# Designing a minibinder for a helix-turn-helix protein

This site poses a problem of mixed chemistry. A helical face built from alanines and an isoleucine offers a small nonpolar surface, while hydroxyl, amide and positively charged groups lie around it. A binder has to cover the nonpolar part without leaving buried polar groups short of partners.

The target is a helix-turn-helix domain protein from Candidatus Prometheoarchaeum syntrophicum, and the sequence here may be one domain of it. The binder is a 70-residue helical minibinder. All structures are predictions, and every verdict on binding is computed from them rather than measured.

Target sequence: MESVQDYSSIKQDKVSLLLGPDLVKVAKALSSPTRQKILRFLSEGPLDISAIAKKLNQTEANSSAQLAILQKSGLVISRYEPGNHGVRKICELRYNAIDIDLINA

Starting binder: SIKELYRATFKELKKSDKKYTLEEAVIAFGDFAVDFNDEDINDFVKVAEKFGGGYDKKDLKKMLKELLAQ

Predicted starting complex, target first:
């Protein structure tokens, strides 16, 4: 039987964040119009670094740097696949939505 | 200031003898930054690209000098 966990990872619901260090990481990740564009592209499906760079009209190095920030925050996950020119890094959203609870733990 | 952030970042990176990737250096910079604006990311990456992949202590020292010059 194929792993249900792989399927569940693709269909992430939302993350609920309390005030604290996790929210700080997410807020820093969201503070850039460029990183918000990346999230919008990924809302339509997984993309590799080359595709993201092309959509942004940026270098792959710049796109990789932006994606590193998104991955550190937990908003983007990646996996590696074989490609014609080595290993492809495929990026996708972890969550569909973010809920910030200012009052309750 | 941005120059203080560069100094703090590279001070942290130089604690280890390892070679760092671009991604690792950007994450370290973000740990000290209040935010991650696109212009600062672009400036950081532009300098880092001059040194190729994998930055040793010698590379980090030169990178910091270039970042502080602007």
């Amino acid at each position: 039987m194929e792993s249900v966990q792989d399927y569940s990872s693709i269909k992430q619901d939302k993350v609920s964040l309390l005030l604290g260090p996790d929210l700080v990481k997410v807020a820093k990740a969201l503070s850039s119009p460029t990183r918000q564009k990346i999230l919008r592209f990924l809302s339509e499906g997984p993309l590799d670094i080359s595709a993201i760079a092309k959509k942004l009209n940026q270098t792959e190095a710049n796109s990789s740097a932006q994606l590193a920030i998104l991955q550190k925050s937990g908003l983007v996950i990646s996996r590696y696949e074989p490609g014609n020119h080595g290993v492809r890094k495929i990026c996708e959203l972890r969550y569909n939505a973010i809920d910030i609870d200012l009052i309750n733990a | 200031s941005i120059k203080e952030l560069y100094r703090a970042t590279f001070k942290e990176l130089k604690k280890s003898d390892k070679k760092y990737t671009l991604e690792e250096a950007v994450i370290a910079f973000g740990d000290f930054a209040v935010d991650f604006n696109d212009e600062d990311i672009n400036d950081f990456v532009k300098v880092a690209e001059k040194f190729g992949g994998g930055y040793d202590k010698k590379d980090l020292k030169k990178m910091l000098k270039e970042l502080l010059a602007q």

At the start, binder helix 2 lies against the target's Ala61, Ala65, Ala68 and Ile69. The following binder loop reaches the target's Lys28 and Arg35, and binder helix 3 adds packing and hydrogen bonds. Each design is made from the running best and compared with it.

## Helix 2 and helix 4

Problem: Binder Gly30 sits in helix 2. What does G30V do to the starting design?

Solution: G30V gives a predicted gain and becomes the running best. Like the glycine, Val30 makes a backbone hydrogen bond to target Lys28, but it also rests against target Ile69. Binder Ile27 now reaches Ile69 too, and binder Asp38 forms a salt bridge with target Arg35, while binder Phe36 loses its contacts with both of those target residues. The added nonpolar cover from helix 2 plausibly outweighs what Phe36 gives up.

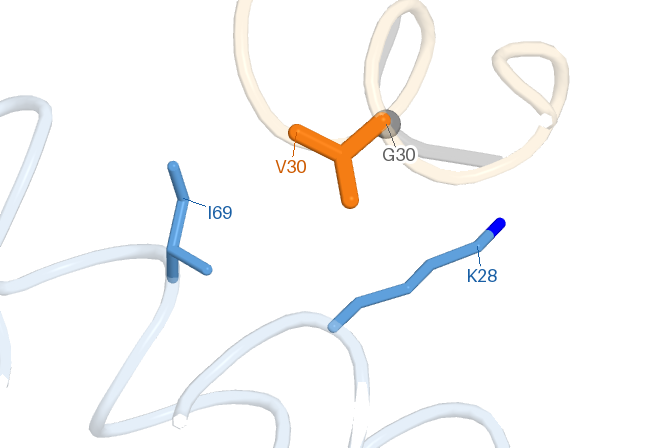
G30V is shown with target Lys28 and Ile69, with the old residue in gray, the new side chain in orange and the target's residues in blue. In every panel, a dashed line is a polar contact in that particular model; the discussion ignores those that don't recur across predictions.

Problem: K61D reverses a charge in binder helix 4. How does the design fare?

Solution: Predicted binding is essentially unchanged with K61D, so the running best stays. Neither the lysine nor the aspartate keeps any contact with the target, which probably explains why the charge matters so little here.

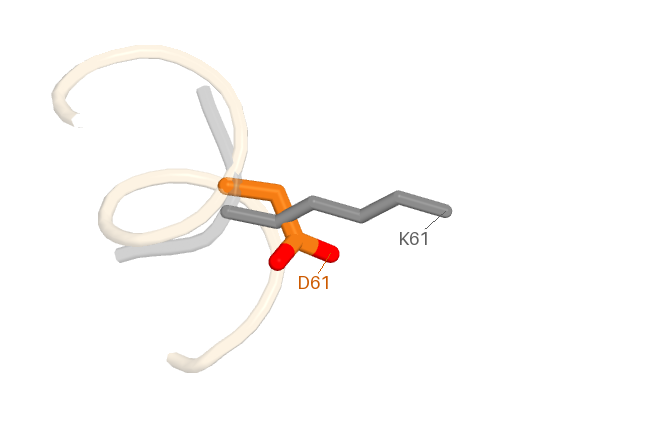
K61D is shown with no target residue near enough to draw.

## Across helix 2, the loop and helix 3

Problem: What follows from L22R and E23G in binder helix 2, together with D38P in helix 3?

Solution: The result is a large predicted loss. In the running best, Leu22 touches target Ala61, and Glu23 hydrogen-bonds to target Ser64 while lying against Ala68. Asp38 hydrogen-bonds to the target's Ser32, Thr34 and Gln66 and pairs with its Arg35. The new design cannot be placed reliably, so its contacts are unknown. Proline cannot replace a carboxylate's bonds, and glycine tends to loosen a helix, but the blame cannot be assigned to one substitution.

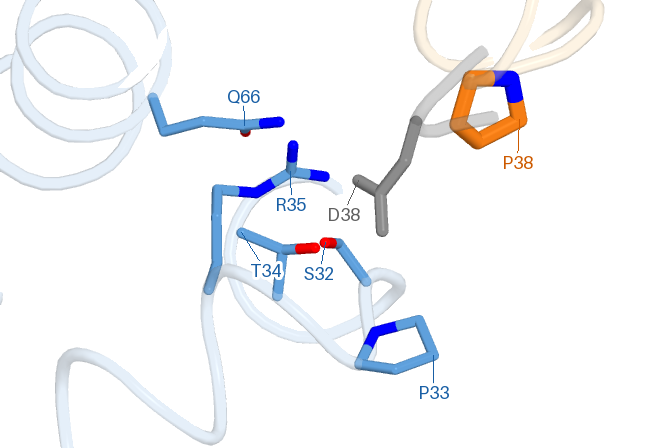
D38P is overlaid on the earlier pose beside target Ser32, Pro33, Thr34, Arg35 and Gln66.

Problem: L22W and V30Q alter binder helix 2, and A33W alters the following loop. What is their joint effect?

Solution: Together they bring a large predicted loss. Previously Leu22 met target Ala61, Val30 met target Ile69, and the backbones of Val30 and Ala33 bonded to target Lys28. No dependable binding arrangement emerges now. The tryptophans may crowd the interface, and glutamine may be too polar for Ile69, though this design separates neither possibility.

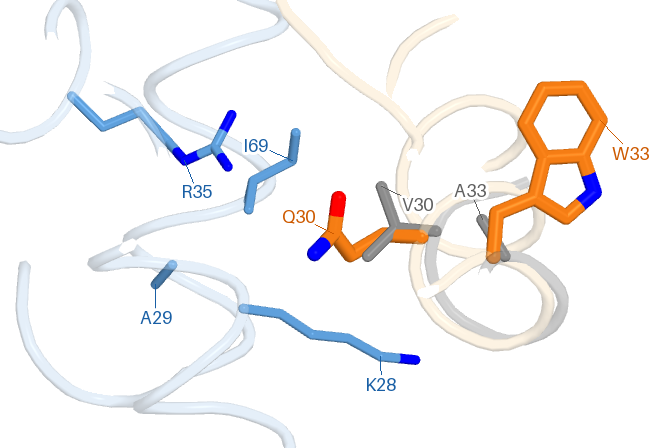
V30Q and A33W are shown with target Lys28, Ala29, Arg35 and Ile69.

Problem: How does the binder respond to V30E in helix 2, F36Y in the loop and I41Y in helix 3?

Solution: This design suffers a large predicted loss. Val30 and Ile41 had both pressed against target Ile69, and Phe36 against target Lys28, but the binder's position is now uncertain. A charge and a bulky phenol are plausibly poor neighbours for an isoleucine, although any of the substitutions could contribute.

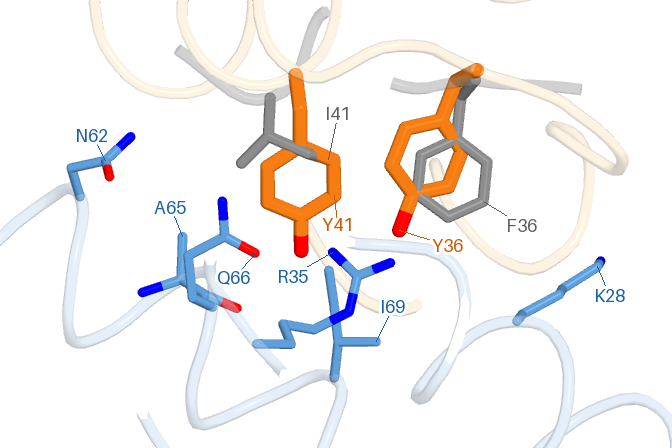
I41Y and F36Y are overlaid on the earlier pose near target Lys28, Arg35, Asn62, Ala65, Gln66 and Ile69.

Problem: D38L replaces an acid in binder helix 3 with a nonpolar side chain of similar shape. What happens?

Solution: D38L produces a predicted loss. Asp38 had bonded to the target's Ser32, Thr34 and Gln66, including the Thr34 backbone, and paired with its Arg35. Leu38 only grazes target Lys28, Ser31 and Arg35. Binder Ile41 picks up target Gln66, while binder Phe36 leaves Lys28. Because this substitution stands alone, it suggests that the polar cluster needs hydrogen-bond acceptors, which a similar shape alone cannot supply.

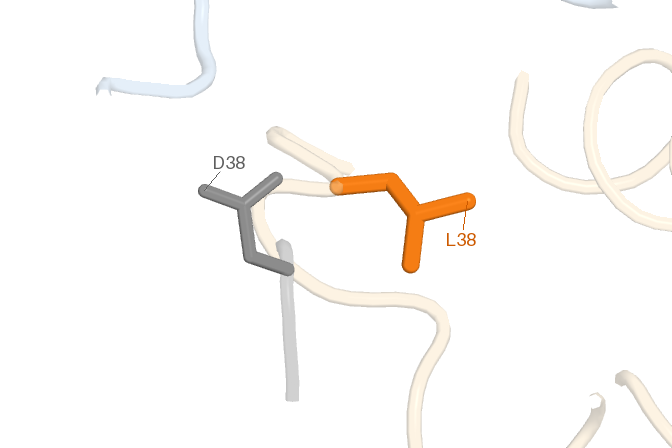
D38L is shown with the old binder overlaid on the new pose and no target residue within drawing range.

Problem: What does L22N, which puts an amide into binder helix 2, do on its own?

Solution: A large predicted loss follows from L22N. Leucine had covered the methyl group of target Ala61, whereas the asparagine design finds no convincing placement. A polar amide is costly to take out of water and gains little from a methyl group, so this modest-looking contact may be an important anchor.

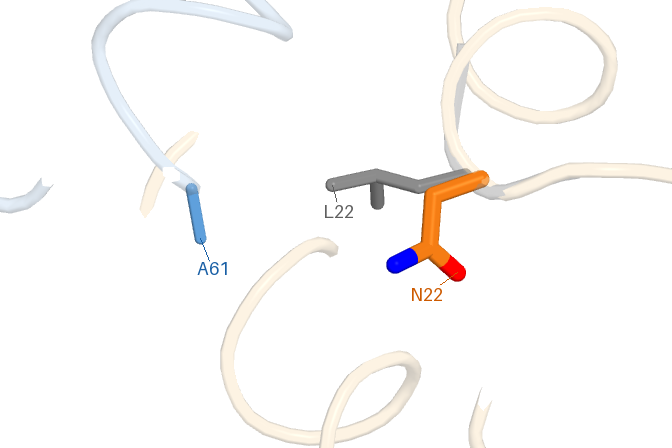
L22N is shown beside target Ala61.

Problem: L22M and E23Y in binder helix 2 come with F36E in the loop. How does this design compare?

Solution: It shows a large predicted loss. The running best sets Leu22 on target Ala61, Glu23 on target Ser64 and Ala68, and Phe36 on target Lys28. The new model is too uncertain to give replacement contacts. Methionine keeps position 22 nonpolar, but with an acid and an aromatic ring trading places elsewhere, its own effect is unknown.

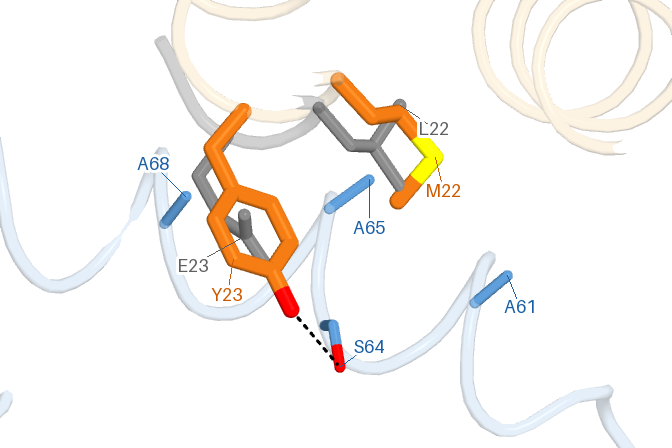
E23Y and L22M are shown with target Ala61, Ser64, Ala65 and Ala68.

Problem: What comes of I27L in binder helix 2 with D38Y and N42E in helix 3?

Solution: The combination causes a large predicted loss. Ile27 had rested on target Ala68, Ile69 and Lys72, Asp38 had engaged the polar cluster, and Asn42 had just brushed target Asn62. No trustworthy complex is predicted afterward. Removing the aspartate is a reasonable suspect given D38L, but the other substitutions are not tested separately.

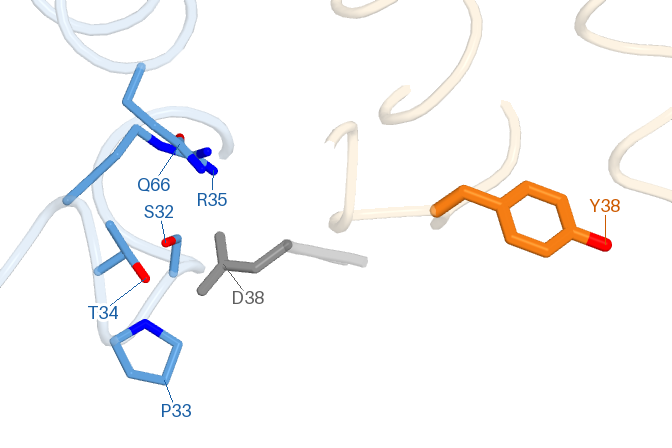
D38Y is overlaid on the earlier pose with target Ser32, Pro33, Thr34, Arg35 and Gln66.

Problem: V30A shortens a side chain in binder helix 2, while D38E lengthens one and E49Q neutralizes one in helix 3. What is the outcome?

Solution: These substitutions add up to a large predicted loss. Beforehand, Val30 touched target Ile69, Glu49 touched target Ala61, and Asp38 bonded around target Thr34. Afterward the binder has no well-defined position. Glutamate keeps the charge at position 38, yet its extra carbon could misalign the hydrogen bonds. That remains an inference, since V30A and E49Q come with it.

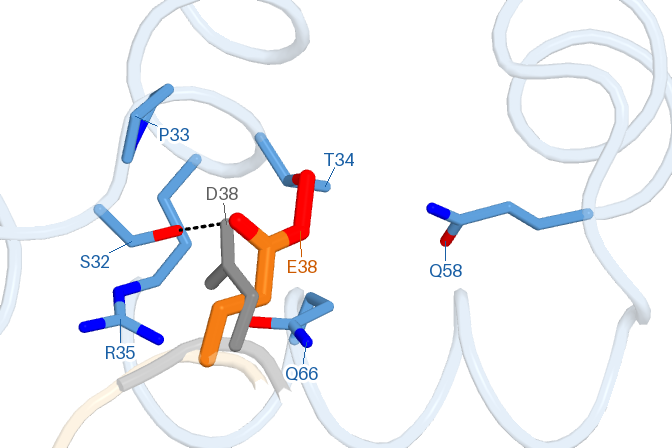
D38E is shown among target Ser32, Pro33, Thr34, Arg35, Gln58 and Gln66.

Problem: How does E23H alone, in binder helix 2, affect the design?

Solution: E23H leads to a large predicted loss. Glutamate had hydrogen-bonded to target Ser64 and lain along Ala68, and with histidine the model settles on no reliable pose. Histidine can form hydrogen bonds too, so the flexible reach or negative charge of glutamate may be what counts.

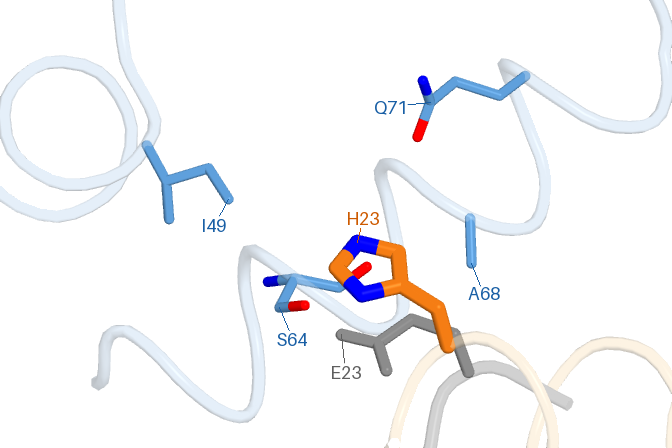
E23H is shown with target Ile49, Ser64, Ala68 and Gln71.

## The loops and the surrounding scaffold

Problem: A33G and G52S fall in binder loops, and K61D in helix 4. What do they do together?

Solution: They give a large predicted gain, and all three join G30V in the running best. Ala33 had made a backbone hydrogen bond to target Lys28, which Gly33 only skims. Binder positions 52 and 61 have no lasting target contact before or after.

Elsewhere, binder Asp31 gains a salt bridge with target Lys72, binder Asp35 settles against Lys28, and binder Glu23 adds packing against target Ser64. Binder Ile27 and Val30 leave target Ile69, and Val30 loses its bond to Lys28. Altered loop flexibility may let the binder reseat itself. K61D made little difference alone, which points toward the loops, but neither loop substitution can claim the credit individually.

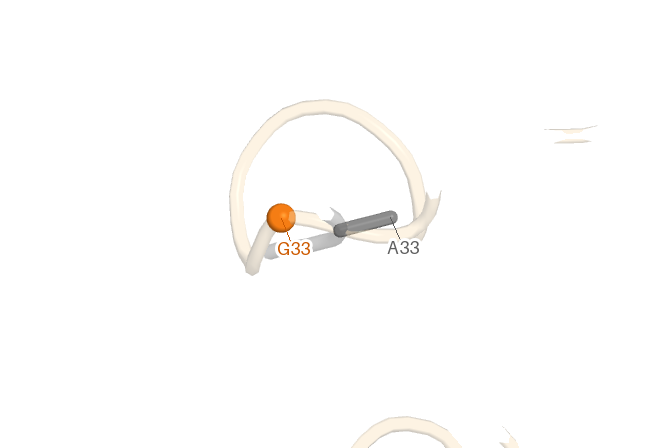
A33G is shown with the old binder overlaid on the new pose and no target residue near enough to draw.

Problem: K62E reverses the next charge along binder helix 4. What is its effect?

Solution: K62E leaves predicted binding about level and is not carried forward. Neither side chain holds a contact with the target, so the interface probably feels little of the reversal.

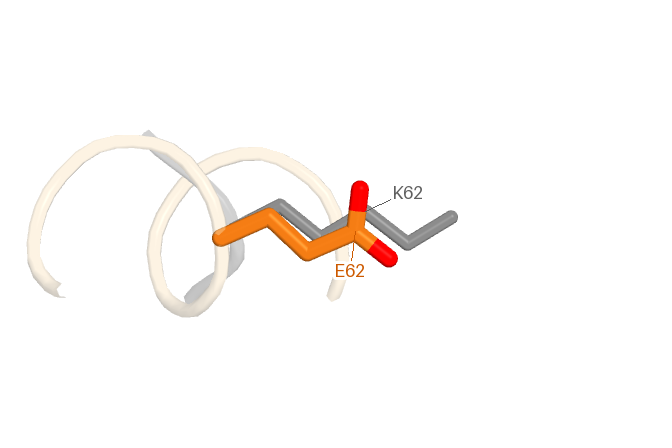
K62E is shown without any target residue in drawing range.

Problem: F29L removes an aromatic ring from binder helix 2. How does the design fare?

Solution: With F29L there is no clear predicted change, and the running best keeps Phe29. Neither residue steadily engages the target. Binder Glu23 loses its packing against target Ser64, apparently at little cost.

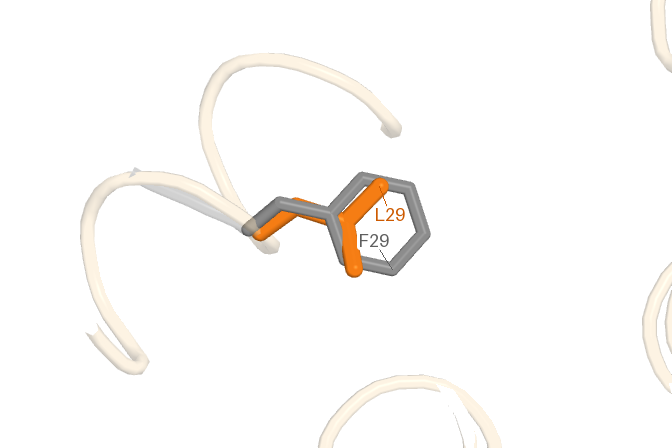
F29L is shown with no target residue close enough to include.

Problem: What happens when E66L puts a nonpolar side chain into binder helix 4?

Solution: The prediction for E66L is roughly neutral, so the running best stands. Neither glutamate nor leucine has a regular partner on the target. Binder Glu23 again stops packing against target Ser64 without an evident penalty.

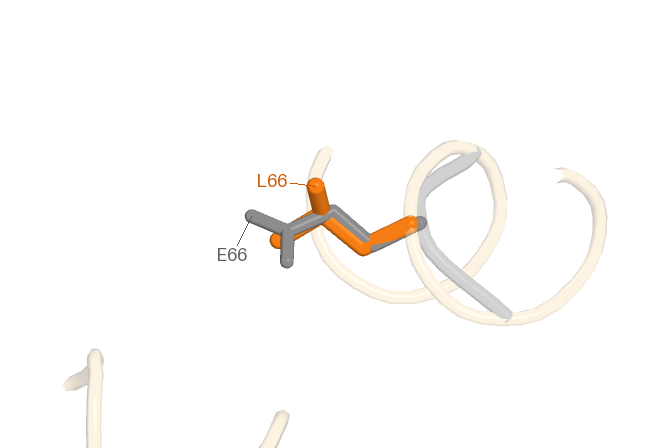
E66L is shown with no target residue nearby to draw.

## Helix 2 opposite target Ser64

Problem: E23D shortens an acidic side chain in binder helix 2 by one carbon. What results?

Solution: E23D brings a predicted loss, and Glu23 is retained. Like glutamate, aspartate hydrogen-bonds to target Ser64 and lies against Ser64 and Ala68, so the contacts do not explain the difference. Its shorter reach or weaker preference for helices could be responsible.

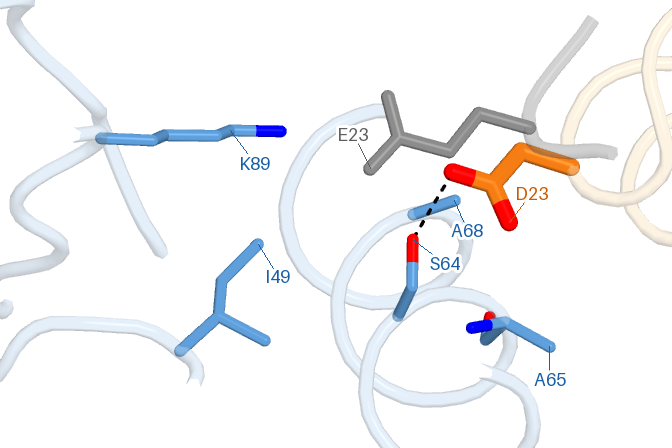
E23D is shown with target Ile49, Ser64, Ala65, Ala68 and Lys89.

## The whole interface

The overall best design carries G30V, A33G, G52S and K61D. It shows a large predicted gain over the start, and its interface is modelled with confidence.

Final binder: SIKELYRATFKELKKSDKKYTLEEAVIAFVDFGVDFNDEDINDFVKVAEKFSGGYDKKDLDKMLKELLAQ

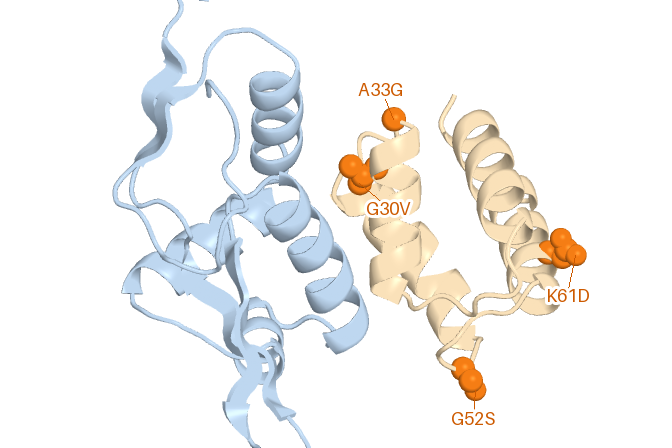
The final complex is shown with the target in pale blue, the binder in pale orange and the side chains that differ from the start as orange spheres.

The predictions favor nonpolar side chains over the target's alanine-rich face. Binder Leu22 and Val45 cover target Ala61, binder Val26 and Ile41 cover target Ala65 and Ile69, and binder Phe36 also meets Ile69. Binder Ile27 lies on target Ala68 and Lys72. Of these binder residues, only Leu22 is tested alone, and it is strongly preferred to asparagine.

Around that face, the predictions favor well-placed acids. Binder Asp38 serves the target's Ser32, Thr34 and Gln66, and binder Glu23 serves its Ser64 better than histidine or aspartate does. The best model also pairs binder Asp31 with target Lys72, binder Asn42 with target Asn62, and binder Glu49 with target Thr59. Valine is favored over glycine at binder position 30 in the starting context, and Gly33, Ser52 and Asp61 are favored as a set.

The models argue against a small polar residue at binder position 22, against replacing Glu23 or Asp38, and against changing several contacting side chains at once. Single substitutions away from the target make little predicted difference.